Nanobody substitutions against a DUF3010 domain-containing protein

The nanobody covers a mixed surface on its target, a DUF3010 domain-containing protein from Gammaproteobacteria. The site takes in the N-terminus, two loops with their adjoining strands, and part of a helix near the C-terminus.

Target sequence: MDKICGVELKGSEAIIVLLKKNGAVYEYVDIEPRKIKLGDDESSDHVKSFFETFQNFARQHNIDVIVIKKRAHKGKMAGGAISFKMESLIQLNGIAEVSFVTGQGIAAAEKRDPFKLPANINKYQEESFKSASLYIRKLNA

Starting nanobody: QLQLVESGGGLVQAGGSMRLSCAASRNVSNFILGWHRQAPGKQRELVAKIGRYKINYADSVKGRFTISRDNTKNTVYLQMNSLKVEDTAVYYCAAIDVSPPQAYWGQGTQVTVSS

Structure prediction before any mutation:
């Protein structure tokens, strides 16, 4: 595993973090895009644009695994309908493998050993960073 | 549990060819399969990997080595052509379950390239 992409699906946006292996550690790569938006989810052109933008991002960076922070299907913390459309479009990417982590898993891992956030990461990317970081901890466990 | 068993290693003259095989004890069609190597006094390095969507090679082996898989036999192969003395190493099979993430390793097979 060389390139790992963390994703949080929030509102109508996929928030992205790219981690690249450098020796024994993974480093945050500060690159654009940091967000990919699904515009009008009733527009076939906008849905196609989201899919193609994500696919091109995954191809351009030779991503090995996309790690999505899982949204609940039911309850007060459930994802909105648009977030599940984005999730499905990412799962179809055909470039990188897709895996999931949970918010509960992130919280438990942080309680045991806090995640060290890079100084140059944007605050809105923190959950995406933690999602990729948790995946890496599980891979190395 | 997943066991990985490498075979096909041995002694070969420089310029020669060799094929490594790695048999998995169960279905690995959803795994990323790969070969790593460790030369004396060096760290283990990726040689090649094959996932669902793509194949990657280390720069030092591109054009000489070919990774392939046969999912019906749960086996991954490494065809090594135009071998160099620098290719001398212990070669390890790796299998990575993507979700949940877990890595499995074989015991390794020695490849020795003589000049």
């Amino acid at each position: 595993m060389d390139k790992i992409c963390g994703v949080e699906l929030k509102g109508s946006e996929a928030i992205i973090v790219l981690l690249k292996k450098n020796g024994a550690v993974y480093e945050y790569v500060d690159i654009e895009p940091r967000k990919i938006k699904l515009g009008d989810d009733e527009s076939s052109d906008h849905v196609k644009s989201f899919f193609e933008t994500f696919q091109n991002f995954a191809r351009q960076h030779n991503i090995d695994v996309i790690v999505i922070k899982k949204r609940a299907h039911k309850g007060k913390m459930a994802g909105g309908a648009i977030s599940f459309k984005m999730e499905s479009l990412i799962q179809l990417n055909g470039i990188a493998e897709v895996s999931f982590v949970t918010g509960q898993g992130i919280a438990a891992a942080e309680k045991r050993d806090p995640f060290k956030l890079p100084a140059n990461i944007n605050k809105y990317q923190e959950e995406s960073f933690k999602s990729a970081s948790l995946y890496i901890r599980k891979l190395n466990a | 549990q997943l066991q990985l068993v490498e075979s096909g290693g041995g002694l070969v003259q420089a310029g020669g060819s060799m094929r490594l095989s790695c048999a998995a004890s169960r279905n690995v069609s959803n795994f990323i399969l790969g070969w790593h190597r460790q030369a004396p006094g060096k760290q283990r390095e990726l040689v090649a990997k094959i996932g669902r969507y793509k194949i990657n090679y280390a720069d030092s082996v591109k054009g000489r080595f070919t990774i392939s898989r046969d999912n019906t036999k749960n086996t991954v192969y490494l065809q090594m052509n135009s071998l160099k003395v620098e290719d001398t190493a212990v070669y390890y099979c790796a299998a990575i379950d993507v979700s949940p993430p877990q890595a499995y390793w074989g015991q390794g097979t020695q490849v020795t390239v003589s000049s």

All structures and binding effects described here are computed, not measured. Numbering is sequential along each chain and follows no antibody scheme.

At the start, CDR2 lies against target N62 to D64 and G94 to E97. CDR3 meets target strand residues V65, E97 and S99 and helix residues Y135, K138 and L139, while I32 in CDR1 touches target M1 and E97. All substitutions are in the nanobody. Each mutant is made from and compared with the reference, the best design so far, which is replaced only by a favorable mutant.

1. In CDR2, Y goes to L at position 53 and K to H at 54; in CDR3, P goes to I at 101. Y53 covers target G94 to E97, K54 bonds to target N62, I63 and D64, and P101 rests on the target helix. Computed binding goes down sharply. No reliable pose emerges, and with three contact sites altered, the cause cannot be isolated.

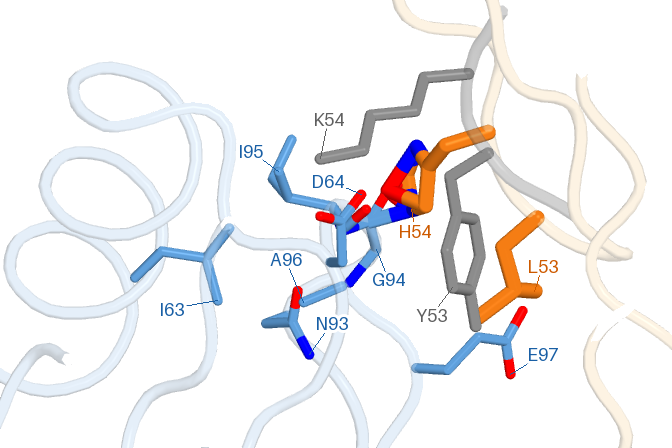
K to H at 54 and Y to L at 53 near target D64 and G94 to E97, with old side chains gray, new ones orange and target residues blue. These views use one predicted model apiece and draw its polar contacts as dashes; the discussion ignores those that don't recur across predictions.

2. The substitutions are Y to R at position 53, D to N at 97 in CDR3, and P to I at 101. Y53 and P101 pack against the target's loop and helix respectively, while D97 grazes target Y135. The mutant is computed to be very unfavorable. Its placement is uncertain, possibly because both packing rings are gone.

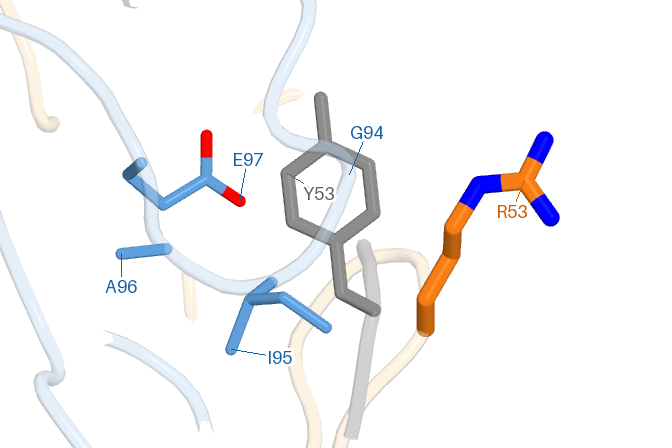
Y to R at 53 beside target G94 to E97, with the mutant laid onto the reference pose.

3. Y to R at position 53 is paired with A to R at 103 in CDR3. Y53 lies along target G94 to E97, and A103 brushes target L139. Computed binding goes down. R53 forms a salt bridge with target E97 but covers less of the loop, and R103 sits near target K21. Lost packing and charge repulsion may outweigh the new bridge.

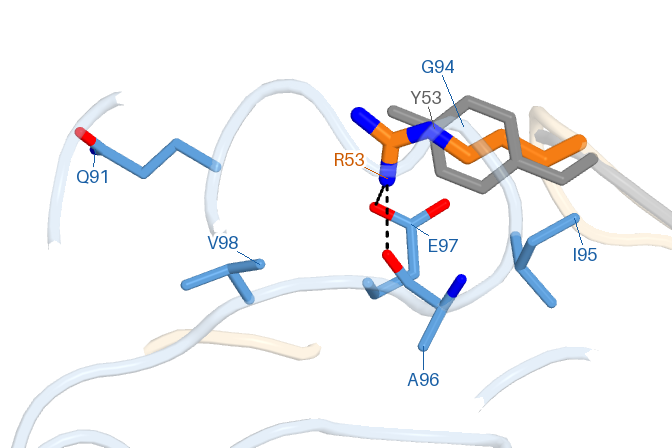
Y to R at 53 with target G94, I95, A96 and E97.

4. CDR2 takes K to Y at position 49 and N to R at 56. K49 forms a salt bridge with target D64, while N56 hardly reaches target N62 and D64. The pair is computed to be favorable and enters the reference. Y49 packs against target M1 and hydrogen-bonds to D64; R56 hydrogen-bonds to target N62 and bridges to D64. K54 loses its own bridge, so the likely benefit is added packing and hydrogen bonding with the aspartate still paired.

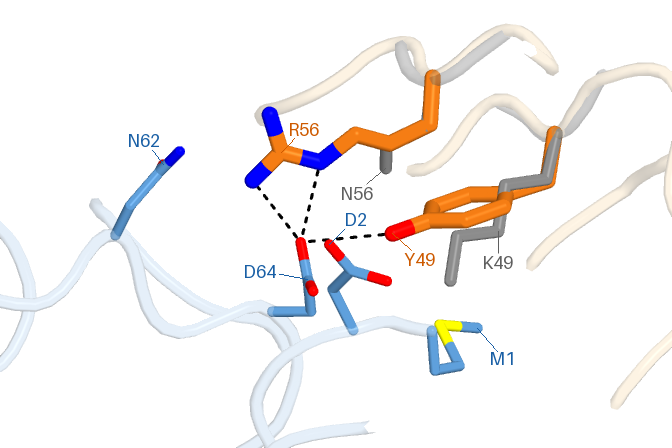
K to Y at 49 and N to R at 56 near target M1, D2, N62 and D64, with the old binder laid onto the new pose.

5. This mutant has K to F at position 54 and, in CDR3, I to L at 96 and D to N at 97. K54 hydrogen-bonds to target N62 and I63, I96 touches target L139, and D97 has no stable partner. Computed binding goes up, and all three are carried forward. F54 lies against target D64 and E97, L96 spans target M1 and L139, and N97 grazes target Y135. With R56 supplying the charge, packing may be worth more at 54 than a lysine, though the individual effects are not separated.

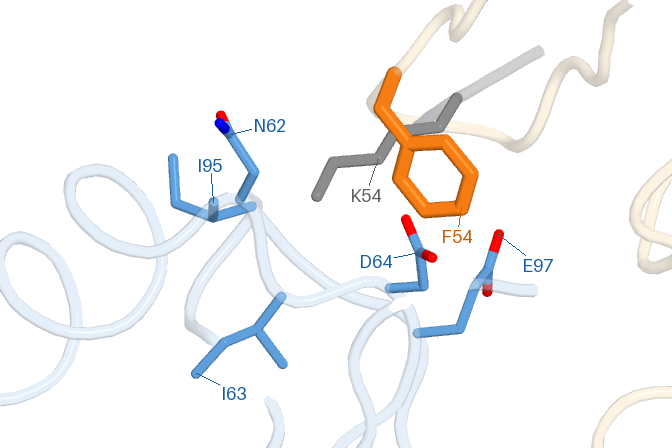
K to F at 54 among target N62, I63, D64 and E97.

6. F goes to D at position 31 in CDR1, with S to P at 99 and A to H at 103 in CDR3. F31 has no lasting contact, binder S99 hydrogen-bonds to target S99, and A103 brushes target L139. The set is computed to be strongly unfavorable. There is no dependable pose from which to read a cause.

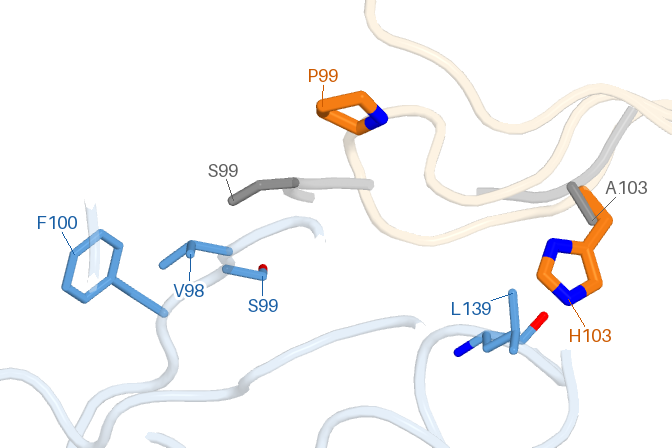
S to P at 99 and A to H at 103 near target S99 and L139, with the mutant laid onto the reference pose.

7. The substitutions are I to T at position 55 in CDR2, S to P at 99, and Q to R at 102 in CDR3. Only the serine has a steady partner, target S99. Computed binding goes down. P99 skims the target strand, R102 grazes target L139, and T55 makes no stable contact. Proline cannot supply serine's hydrogen bond, but that loss need not be the cause.

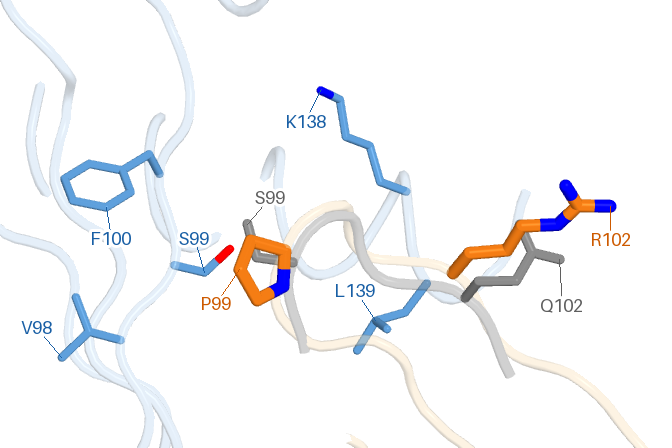
S to P at 99 and Q to R at 102 near target S99, K138 and L139.

8. N to S at position 30 in CDR1 accompanies S to P at 99. N30 has no regular partner, while binder S99 bonds to target S99. Computed binding falls steeply. S30 stays unengaged, P99 only skims the strand, and binder V98 loses its backbone hydrogen bond to target Y135. This particular combination may disturb how CDR3 sits.

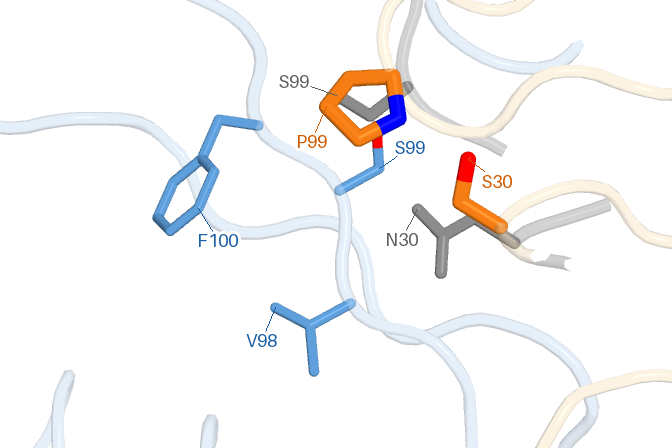
S to P at 99 and N to S at 30, shown with target V98, S99 and F100.

9. R goes to I at position 52 in CDR2, with L to N at 96 and V to S at 98 in CDR3. R52 forms a salt bridge with target E97, L96 touches target M1 and L139, and V98 packs against target E97 while its backbone bonds to target S99 and Y135. The mutant is computed to be very unfavorable. I52 keeps a backbone bond to target E97 without the bridge, N96 loses target M1, and S98 loses target E97 and Y135. Lost charge pairing and nonpolar packing may both contribute.

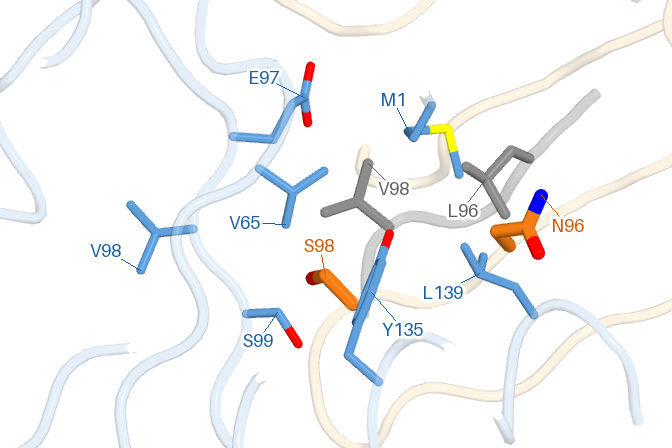
V to S at 98 and L to N at 96 near target M1, E97, Y135 and L139.

10. Three starting residues return: F to K at position 54, R to N at 56, and L to I at 96. F54 touches target D64 and E97, R56 engages target N62 and D64, and L96 spans target M1 and L139. Computed binding drops a long way. K54 regains its polar bonds, but N56 has no steady partner and I96 makes only glancing contact. The lysine apparently cannot replace what the three provide together.

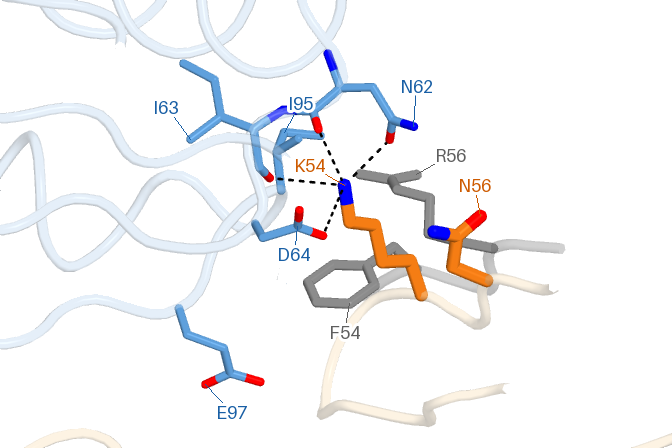
F to K at 54 and R to N at 56 beside target N62, I63, D64 and E97.

11. Y to E at position 53 comes with F to Y at 54. The old rings cover target G94 to E97 and D64. The pair is computed to be highly unfavorable. The nanobody cannot be placed reliably, although repulsion between the new glutamate and target E97 is a plausible factor.

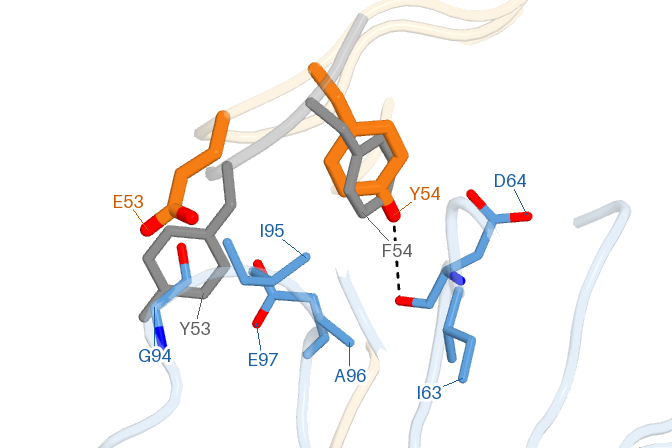
F to Y at 54 and Y to E at 53 near target D64 and G94 to E97.

12. This mutant has Y to L at position 53, R to K at 56, and P to A at 101. The old residues contact target G94 to E97, target N62 and D64, and the target helix, respectively. Computed binding goes down greatly. No clear pose results; the charge is preserved, so the smaller side chains may simply fit less well.

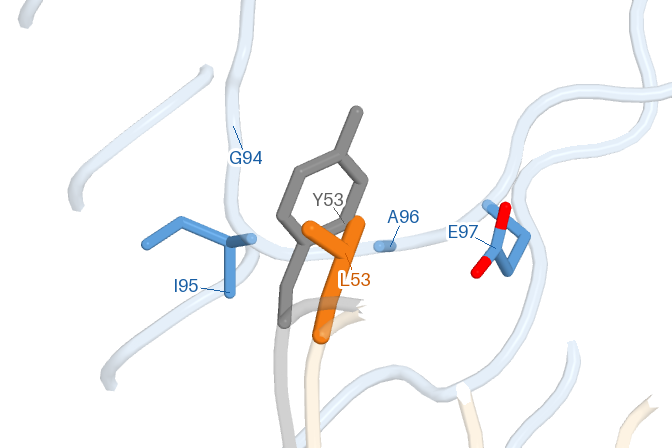
Y to L at 53 against target G94 to E97.

13. The substitutions are Y to I at position 49, V to S at 98, and P to N at 101. Y49 engages target M1, D2 and D64, V98 meets target E97, S99 and Y135, and P101 rests on the helix. They are computed to be strongly unfavorable. The pose shifts, with I49 nearly out of contact, S98 bonding to the backbone of target F100, and N101 to target S99 and K138. The new polar bonds seem a poor exchange for the lost packing.

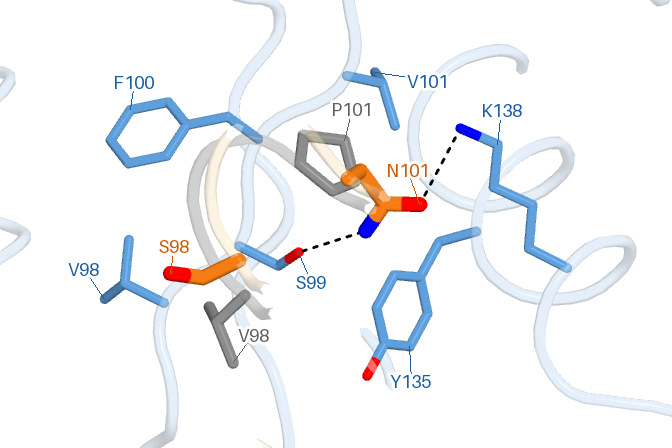
P to N at 101 and V to S at 98 near target S99, F100, Y135 and K138, with the old binder laid onto the new pose.

14. F goes to D at position 54, P to Y at 101, and A to Y at 103. F54 lies on target D64 and E97, P101 sits on the helix, and A103 brushes target L139. Computed binding falls sharply. The pose is unresolved, but an aspartate between two target acids could be repelled, and the tyrosines could crowd the helix.

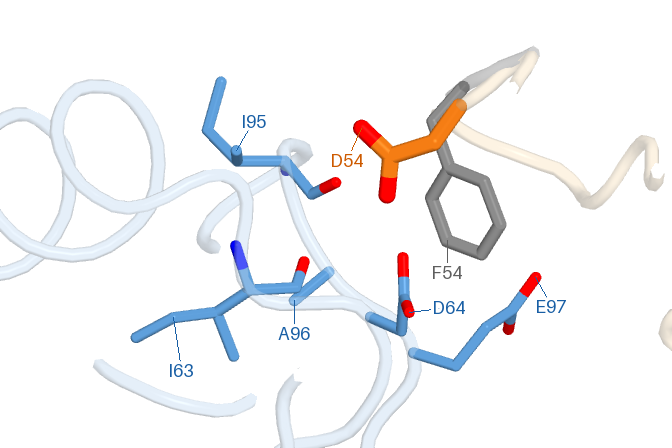
F to D at 54 near target D64 and E97, with the mutant laid onto the reference pose.

15. R to S at position 52 is combined with F to H at 54. Both old residues touch target E97, and F54 also touches target D64. The result is computed to be very unfavorable. Without a trustworthy pose, weaker pairing with these acids is only a likely explanation.

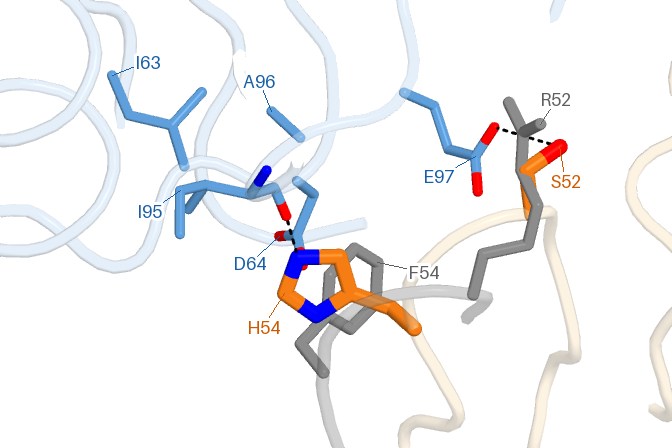
F to H at 54 and R to S at 52 beside target D64 and E97.

16. CDR2 takes Y to R at position 49 and Y to V at 53. Y49 contacts target M1, D2 and D64, and Y53 covers target G94 to E97. Computed binding goes down by a wide margin. R49 still touches target M1 and bridges to D64 but loses the bond to target D2, while V53 falls short of target E97. Another salt bridge apparently does not compensate for two aromatic rings.

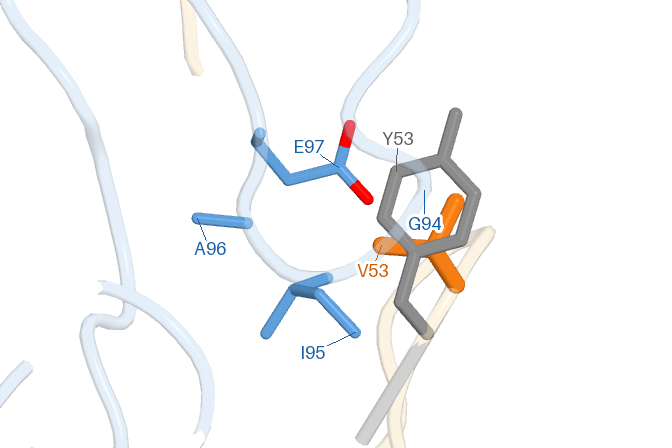
Y to V at 53 alongside target G94 to E97.

17. CDR3 takes S to P at position 99, P to R at 100, and Q to R at 102. The serine bonds to target S99, and the other two have no steady partner. Computed binding goes up, and this mutant becomes the reference. P99 grazes target S99, R102 grazes target K138 and L139, and R100 has no stable contact, while R52 and Y53 lose packing against target E97. These contacts do not explain the gain. Mutant 7 differs only in having T55 and P100, which suggests that the effect of P99 and R102 depends on the surrounding sequence, or that those two positions matter themselves.

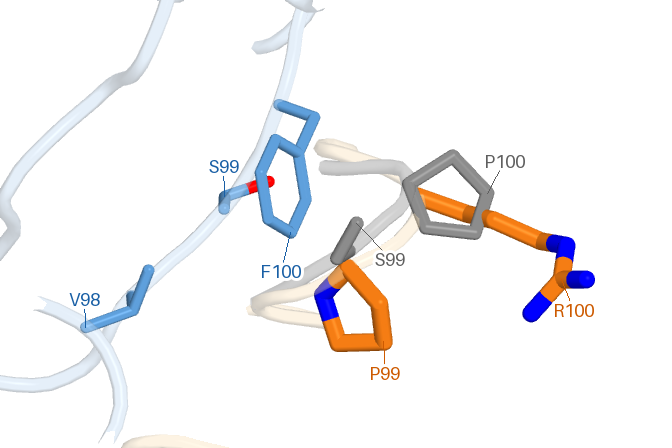
S to P at 99 and P to R at 100 near target V98, S99 and F100.

Mutant 17 is the best design overall, with predicted binding far better than at the start. It carries the substitutions of mutants 4, 5 and 17: Y49, F54, R56, L96, N97, P99, R100 and R102. Its interface is modelled with confidence.

Final nanobody: QLQLVESGGGLVQAGGSMRLSCAASRNVSNFILGWHRQAPGKQRELVAYIGRYFIRYADSVKGRFTISRDNTKNTVYLQMNSLKVEDTAVYYCAALNVPRPRAYWGQGTQVTVSS

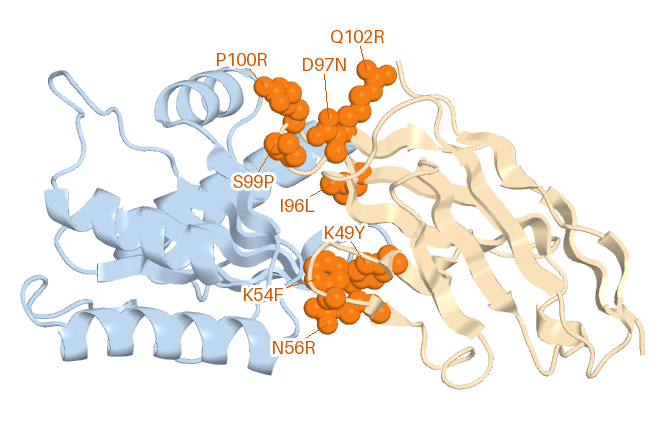
The final complex, with the target pale blue, the binder pale orange and side chains that differ from the start as orange spheres.

The predictions favor a CDR2 that meets the target's acidic residues with both aromatic rings and arginines. Tyrosine at 49 packs against target M1 and hydrogen-bonds to D2 and D64. Tyrosine at 53 covers target G94 to A96, and phenylalanine at 54 lies across target D64 and E97. Arginine at 56 pairs with target D64 and reaches N62. Arginine is also retained at 52, although its final contact is a backbone hydrogen bond to target E97, which I32 also touches.

In CDR3, the predictions favor nonpolar side chains: leucine at 96 between target M1 and L139, valine at 98 against the strand, and proline at 101 on the helix. Positions 99, 100 and 102 are favored as proline, arginine and arginine together, despite making little contact.

Because every mutant changes several residues, these preferences are inferred from combinations. The predictions disfavor sets that put acids at 53 or 54, remove Y53, P101 or either CDR2 arginine, or trade nonpolar packing at 96, 98 and 101 for small polar side chains.